Target, a TfoX/Sxy family protein from Microbulbifer (possibly a single domain of it): MSSEEELLSRVRKAFSQVPNVTERRMFGSMGFLVNGNLCIGCRPERIMCRIDPELHDKAIAQNGCRTVVMRGHEYRGWVYVDADSVRTQHSLKRWIDQALSYVESLPPKER

Starting antibody Fv: VH: EVQLVESGGGLVQPGGSLRLSCAASGFTIDDVIMSWVRQAPGKGLEWVASIILYLDVTDYADSVKGRFTISADTSKNTAYLQMNSLRAEDTAVYYCAREIESKSALDLWGQGTLVTVSS VL: DIQMTQSPSSLSASVGDRVTITCRASQDVRRFLAWYQQKPGKAPKLLIYSVSSLQSGVPSRFSGSGSGTDFTLTISSLQPEDFATYYCQQSRGRTWTFGQGTKVEIK

A model of the two together, with the target as the first chain:
Amino acid sequence: MSSEEELLSRVRKAFSQVPNVTERRMFGSMGFLVNGNLCIGCRPERIMCRIDPELHDKAIAQNGCRTVVMRGHEYRGWVYVDADSVRTQHSLKRWIDQALSYVESLPPKER
Amino acid sequence: EVQLVESGGGLVQPGGSLRLSCAASGFTIDDVIMSWVRQAPGKGLEWVASIILYLDVTDYADSVKGRFTISADTSKNTAYLQMNSLRAEDTAVYYCAREIESKSALDLWGQGTLVTVSS
Amino acid sequence: DIQMTQSPSSLSASVGDRVTITCRASQDVRRFLAWYQQKPGKAPKLLIYSVSSLQSGVPSRFSGSGSGTDFTLTISSLQPEDFATYYCQQSRGRTWTFGQGTKVEIK
Repeated sequence: MSSEEELLSRVRKAFSQVPNVTERRMFGSMGFLVNGNLCIGCRPERIMCRIDPELHDKAIAQNGCRTVVMRGHEYRGWVYVDADSVRTQHSLKRWIDQALSYVESLPPKER
Repeated sequence: EVQLVESGGGLVQPGGSLRLSCAASGFTIDDVIMSWVRQAPGKGLEWVASIILYLDVTDYADSVKGRFTISADTSKNTAYLQMNSLRAEDTAVYYCAREIESKSALDLWGQGTLVTVSS
Repeated sequence: DIQMTQSPSSLSASVGDRVTITCRASQDVRRFLAWYQQKPGKAPKLLIYSVSSLQSGVPSRFSGSGSGTDFTLTISSLQPEDFATYYCQQSRGRTWTFGQGTKVEIK
């Protein structure tokens, strides 16, 4: 079994009861959008989570969680979580639920 | 195969508005950073705005903040630049360009569209 | 904003010459530095990204070097098609700035 299929399938399962979710390939990842706002980006080796920026420092203090950085700029409110840090469905769901809590508070994006 | 095509340039009076379009083909704009770069006649290159759809982030040069808005329509694979409160100094050829993350550079450019702001 | 200063502003050279263009950043840009070529009436073309990586399709006579604040574009043996304006560009962080350009002309 490839870890790619396992992680993506597990993320899909975590979203199965969430209303208004769409999948879209973005930035080399499978994006999970809630009301049009990106919530989770999934690659075989990690997920990206959009979380409350006020909780960013607490999130990155956890093992396997790090700030999204592009061209040396840290994007507060976006974190990568290594696949090895979410090996159980429970641990994966904790991260996804944190992202959902924030993203569900955002104004819907229209297509 | 891969290309960017700008449209929407033209002659406009100071204080007016114009909307530029940048249609992408051969790749999806969801996968890249889309940017607008302008060049006034006889002058160098000036970055104007960028959008990262993946992170829901837009950035603007100070010279255009509050007047210009970059956006995108993923269903049309097209980026836009809405230009309001236009000034003579906004006269330039406007290029759209893409940046792929691994390069941190603009590896594909359109041919540009001319915007002339004149009384 | 990070200012990018190119030197020289213009130069005259002959086919076969070695040409060196420098670019200085007002702040450390690490390796977030690219070089572009632009011919009159045409869009810019990426030559080099990440200081020294050649873009696909760019001849090996082009090379880039440097780090931090000081960068160099070298054309080892100038060809007729290389007469153009060259721009450096920093991409560190969320804003981009270009150098003012260096025009390479026929001597």

The site spans a hydrophobic strand surface (M26, L38, M48, W78), the adjacent F27 loop and a second loop running from M70 to Y75. Around it lie basic residues, including R24, R43, R50 and K109. At the start, heavy CDR-H2 covers the hydrophobic surface, while CDR-H3 and the light chain meet R71.

Antibody residues are marked heavy or light and numbered sequentially along each chain; unmarked residues belong to the target. All structures and outcomes here are model predictions, not experimental findings. Each trial is compared with the reference, the best design so far.

## Trial 1

Light R92Y/W96Y replaces an arginine that grazes R71 and a tryptophan that packs against it. The result is expected to be a stronger binder and becomes the reference. Light Y92 rests on G72, and light Y96 keeps the R71 packing while adding a hydrogen bond. That bond may help, as may removing a positive charge beside R71.

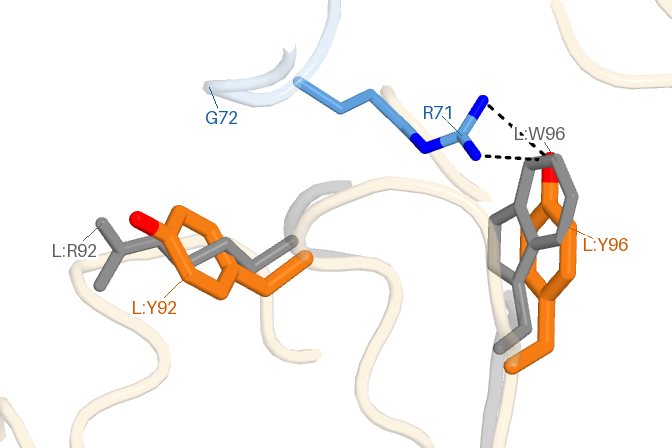
Light R92Y/W96Y beside R71 and G72, with old side chains gray, new ones orange and target residues blue. The close-ups each come from a single predicted structure, whose polar contacts are dashed; the text counts only contacts that most of the models share.

## Trial 2

Heavy D56Q and light F32W alter, respectively, a salt-bridge partner of R50 and K109 and a ring lying against R71. A weaker binder is expected. Heavy Q56 hydrogen-bonds to the G36 and L38 backbone instead, and light W32 extends to G72. These neutral contacts probably cannot replace the charge pairing.

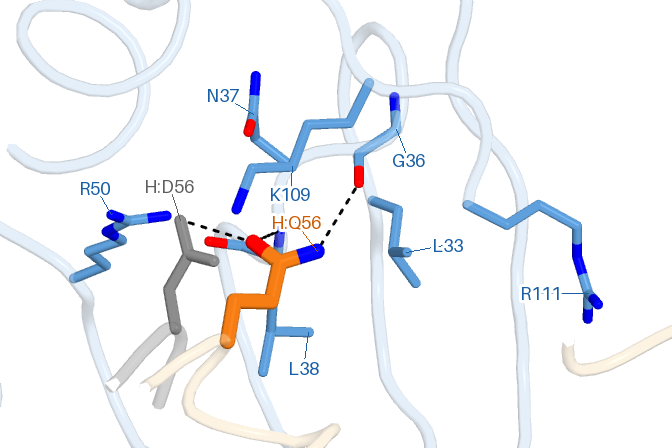
Heavy D56Q with G36, N37, L38, R50 and K109.

## Trial 3

Heavy D30S/I52V/D56N changes the residues that pair with R24, touch M70 and pair with R50 and K109, respectively. This design is expected to be a much weaker binder. Heavy V52 still reaches M70, but heavy S30 and heavy N56 only brush the target. Losing salt bridges at both positions is a likely cause.

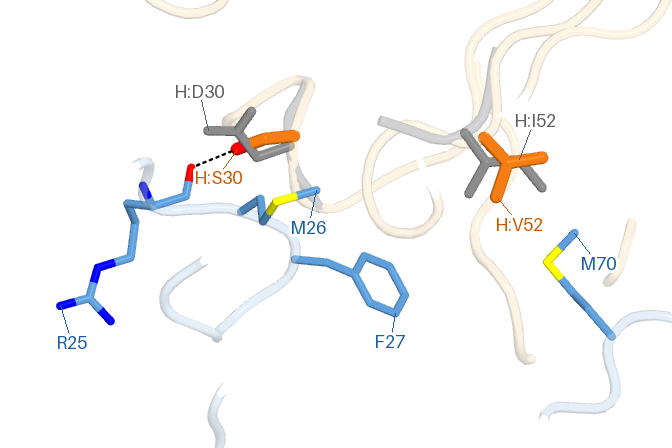
Heavy D30S/I52V near M26, F27 and M70, with the old binder overlaid on the new pose.

## Trial 4

Heavy D31R/Y54L comes with light F32E. Heavy D31 hydrogen-bonds to the F27 backbone, heavy Y54 lies across M26, F27, L38 and M48, and light F32 touches R71. The prediction is a far weaker binder. No reliable pose emerges, so contacts cannot explain it, though removing two interface rings is plausibly costly.

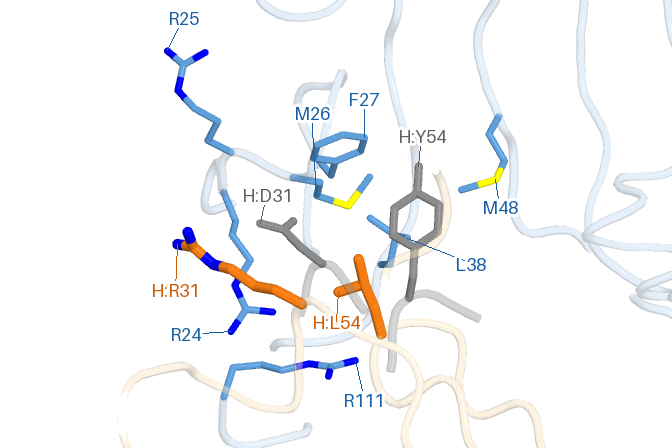
Heavy D31R/Y54L with R24, M26, F27, L38 and M48.

## Trial 5

Heavy E101R replaces a glutamate resting on M70, while light S52T/S53T changes two residues without steady target contact. Expected binding is about the same, and the reference stays. Heavy R101 packs against F27 and M70 and hydrogen-bonds to Y80 and the V69 backbone; the threonines remain uninvolved. The extra contacts bring no evident gain.

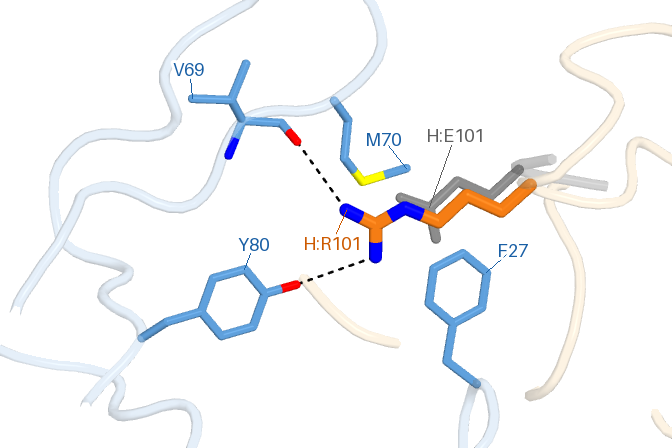
Heavy E101R with F27, V69, M70 and Y80.

## Trial 6

Heavy I52V/D56P shortens an M70 contact residue and replaces the aspartate paired with R50 and K109. The variant is expected to be a much weaker binder. Heavy V52 retains M70, but heavy P56 hardly reaches the target and heavy L55 loses M48. Proline cannot form the salt bridges and may also distort the loop.

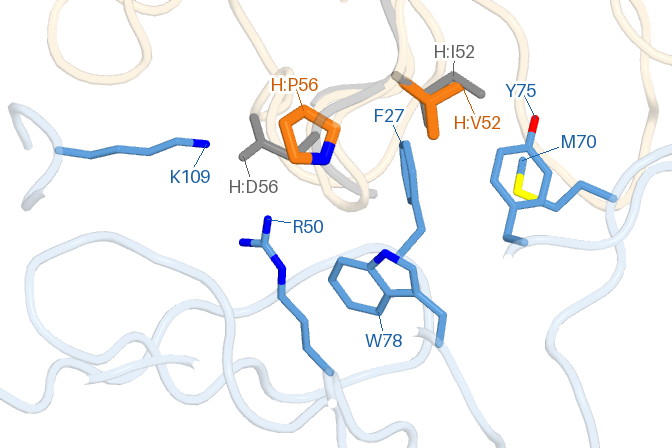
Heavy I52V/D56P with R50, M70, W78 and K109.

## Trial 7

Heavy I52F/Y54F is combined with light R30G. Heavy I52 touches M70, heavy Y54 covers the hydrophobic surface, and light R30 skims G72. A stronger binder is expected, and all three mutations enter the reference. Heavy F52 spans F27 and M70, heavy F54 keeps the earlier packing and adds S29, and light G30 has no steady contact. Heavy E101 also gains a salt bridge to R43. Fuller packing around F27 may contribute, but no mutation is isolated.

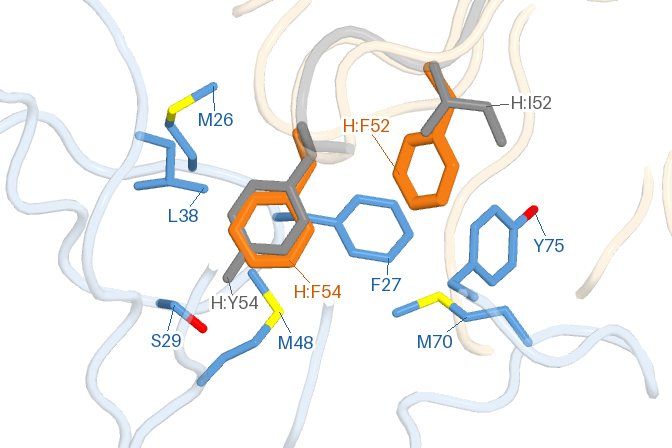
Heavy I52F/Y54F with M26, F27, L38, M48 and M70.

## Trial 8

Heavy D31M/F52Y changes the hydrogen-bond partner of the F27 backbone and the ring spanning F27 and M70. This pair is expected to make a far weaker binder. Heavy M31 lies against R24, M26 and L33, while heavy Y52 and heavy F54 both lose F27. Other residues pick up F27, suggesting a less favorable seating of that loop.

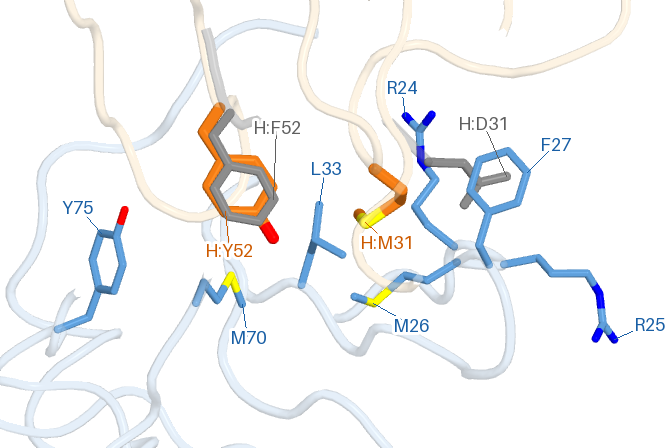
Heavy D31M/F52Y with R24, M26, F27, L33 and M70.

## Trial 9

Heavy F54L replaces the ring on the hydrophobic surface, and light R94H a residue contacting H73 and Y75. The expected result is a much weaker binder. Heavy L54 holds only M26 and L38, and light H94 keeps its H73 hydrogen bond but loses Y75. Leucine is probably too small to cover the patch.

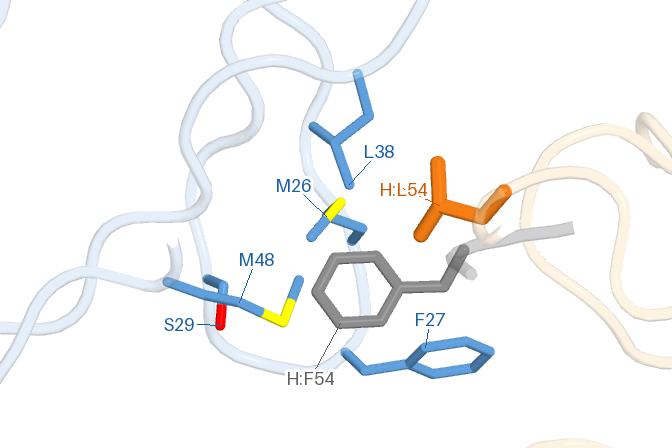
Heavy F54L with M26, F27, S29, L38 and M48.

## Trial 10

Heavy F52D and light S91G replace the ring on F27 and M70 and a serine that packs on R71 and bonds to it through the backbone. The design is expected to be a far weaker binder. Light G91 keeps the bond without the packing, and heavy D52 scarcely meets F27. A short, charged side chain seems ill suited to these nonpolar neighbors.

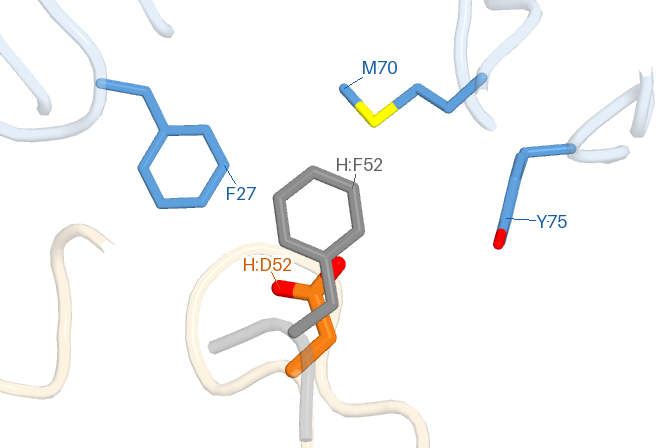
Heavy F52D with F27, M70 and Y75.

## Trial 11

Heavy F54Y/E101R adds a hydroxyl to the ring on the hydrophobic surface and reverses the charge paired with R43. Predicted binding is essentially unchanged, so neither is kept. Heavy Y54 hydrogen-bonds to S29. Heavy R101 bonds to the F27 backbone but sits near the like charges of R43 and R46, so gains and losses may cancel.

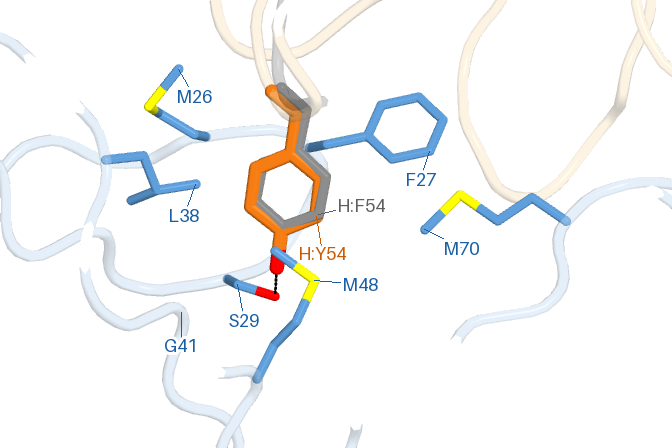
Heavy F54Y with M26, F27, S29, L38 and M48.

## Trial 12

Heavy F52E/L55S makes two nonpolar residues polar: the first touches F27 and M70, the second M48, M70, Y75 and W78. A much weaker binder is expected. The model finds no dependable pose, so the explanation, lost hydrophobic packing, rests on chemistry alone.

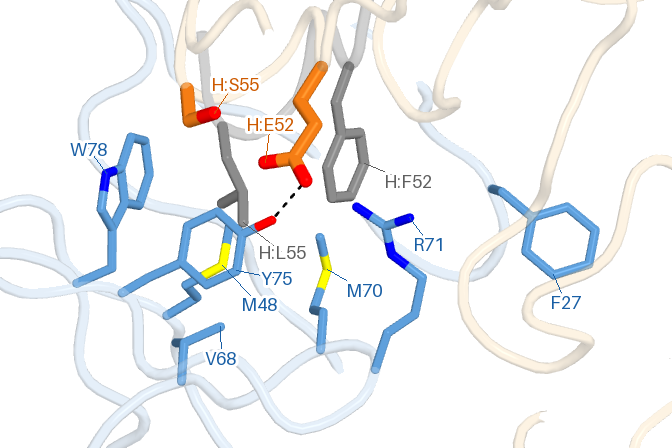
Heavy F52E/L55S with F27, M48, M70, Y75 and W78.

## Trial 13

Heavy D30N/F54A neutralizes the partner of R24 and removes the ring covering the hydrophobic surface. This is expected to be a far weaker binder. Heavy N30 keeps M26 and a backbone bond to F27 but loses the salt bridge, and heavy A54 touches only F27. Both losses probably count.

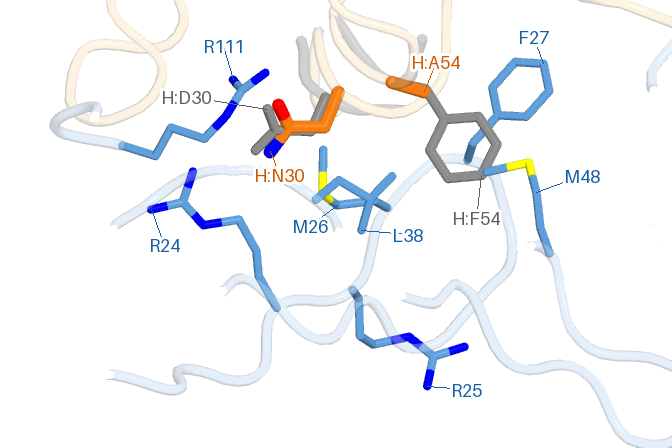
Heavy D30N/F54A with R24, M26, F27, L38 and M48.

## Trial 14

Heavy F54Y/S104D changes the ring on the hydrophobic surface and a serine against R71. The pair is expected to give a stronger binder and is carried forward. Heavy Y54 keeps the packing and hydrogen-bonds to S29, while heavy D104 packs on R71 without a salt bridge. The hydroxyl, the negative charge near R71, or both may be responsible.

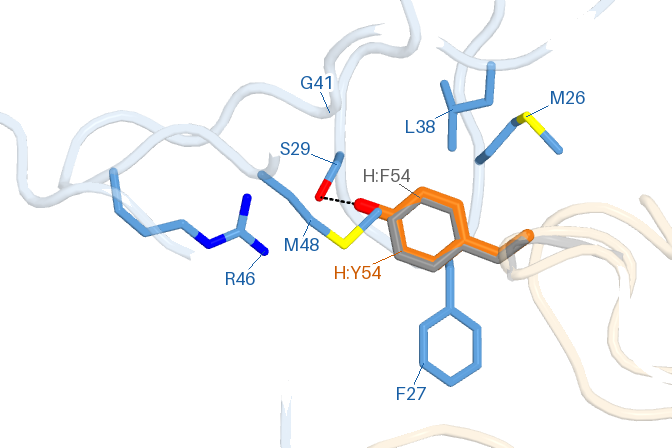
Heavy F54Y with M26, F27, S29, L38 and M48.

## Trial 15

Heavy D31I and light Y96V replace hydrogen-bond partners of the F27 backbone and R71, respectively. The model points to a much weaker binder. Heavy I31 packs on M26 and F27, light V96 only grazes R71, and heavy D30 loses its backbone bond to F27. Nonpolar contact apparently does not make up for these bonds.

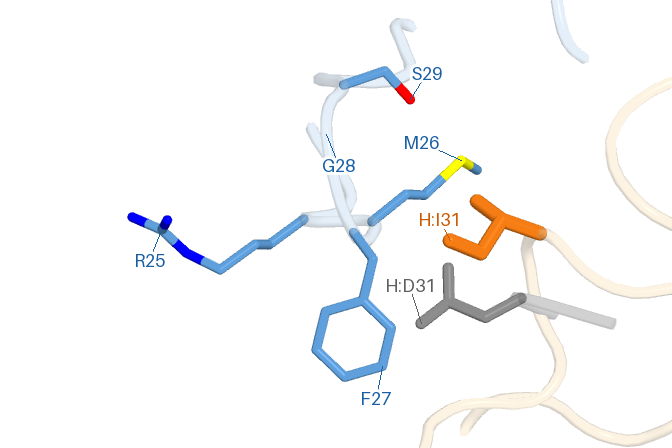
Heavy D31I with R25, M26, F27 and G28.

## Trial 16

Heavy Y54K replaces the ring bonded to S29, and light G93S a glycine whose backbone hydrogen-bonds to R71. Together they are expected to make a far weaker binder. With no trustworthy pose, reasons are tentative: lysine brings charge to a hydrophobic patch, and serine may not fit where glycine does.

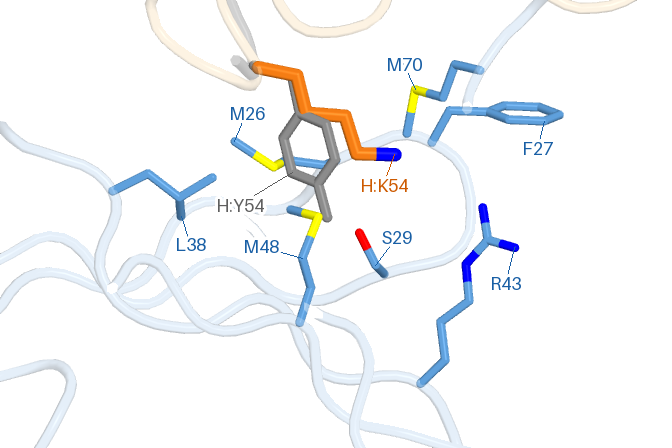
Heavy Y54K with M26, F27, S29, L38 and M48.

## Trial 17

Heavy D31E/D56Y alters the aspartates that engage the F27 backbone and the R50 and K109 pair. The outcome is expected to be a much weaker binder. Heavy E31 trades F27 for a salt bridge with R25. Heavy Y56 packs broadly, including against L38, R50 and W78, but cannot pair charges. The original polar contacts seem worth more than the added bulk.

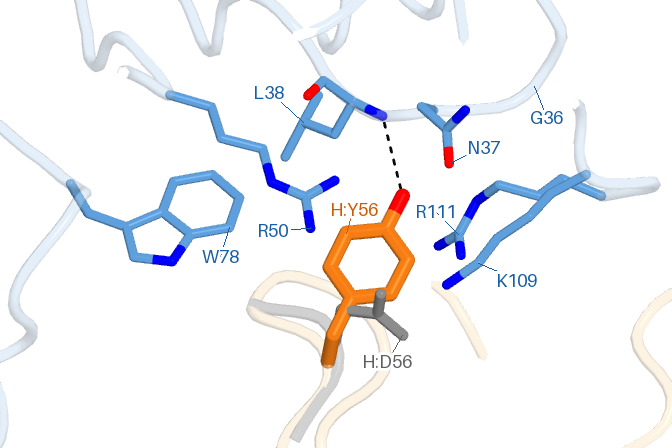
Heavy D56Y with L38, R50, W78, K109 and R111.

## The resulting design

The best design, from trial 14, carries heavy I52F/S104D and light R30G/R92Y/W96Y, with heavy Y54 restored. It is expected to be a much stronger binder than the start, and its interface is modelled with confidence.

Final sequence: VH: EVQLVESGGGLVQPGGSLRLSCAASGFTIDDVIMSWVRQAPGKGLEWVASIFLYLDVTDYADSVKGRFTISADTSKNTAYLQMNSLRAEDTAVYYCAREIESKDALDLWGQGTLVTVSS VL: DIQMTQSPSSLSASVGDRVTITCRASQDVGRFLAWYQQKPGKAPKLLIYSVSSLQSGVPSRFSGSGSGTDFTLTISSLQPEDFATYYCQQSYGRTYTFGQGTKVEIK

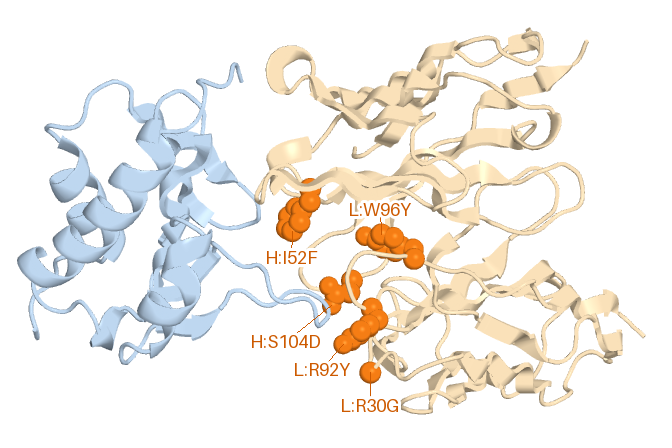
The final complex, with the target pale blue, the binder pale orange and side chains that differ from the start as orange spheres.

## What the predictions favor

Every trial combines mutations, so these preferences are inferred from patterns. The hydrophobic center favors heavy F52 across F27 and M70, tyrosine or phenylalanine at heavy 54, and heavy L55 against M48, Y75 and W78. Smaller or charged residues here appear only in designs predicted to be much weaker.

The rim favors aspartates: heavy D30 for R24, heavy D31 for the F27 backbone, and heavy D56 for R50 and K109. Every design replacing one is expected to bind more weakly, even when it gains other contacts. Heavy 101 is more tolerant, accepting glutamate or arginine.

Around R71, the predictions favor acidic heavy E99 and heavy D104, the rings of light F32, light Y92 and light Y96, and backbone hydrogen bonds from light S91 and light G93. They argue against shrinking light Y96, putting charge into the hydrophobic center, or trading the rim's aspartates for extra packing.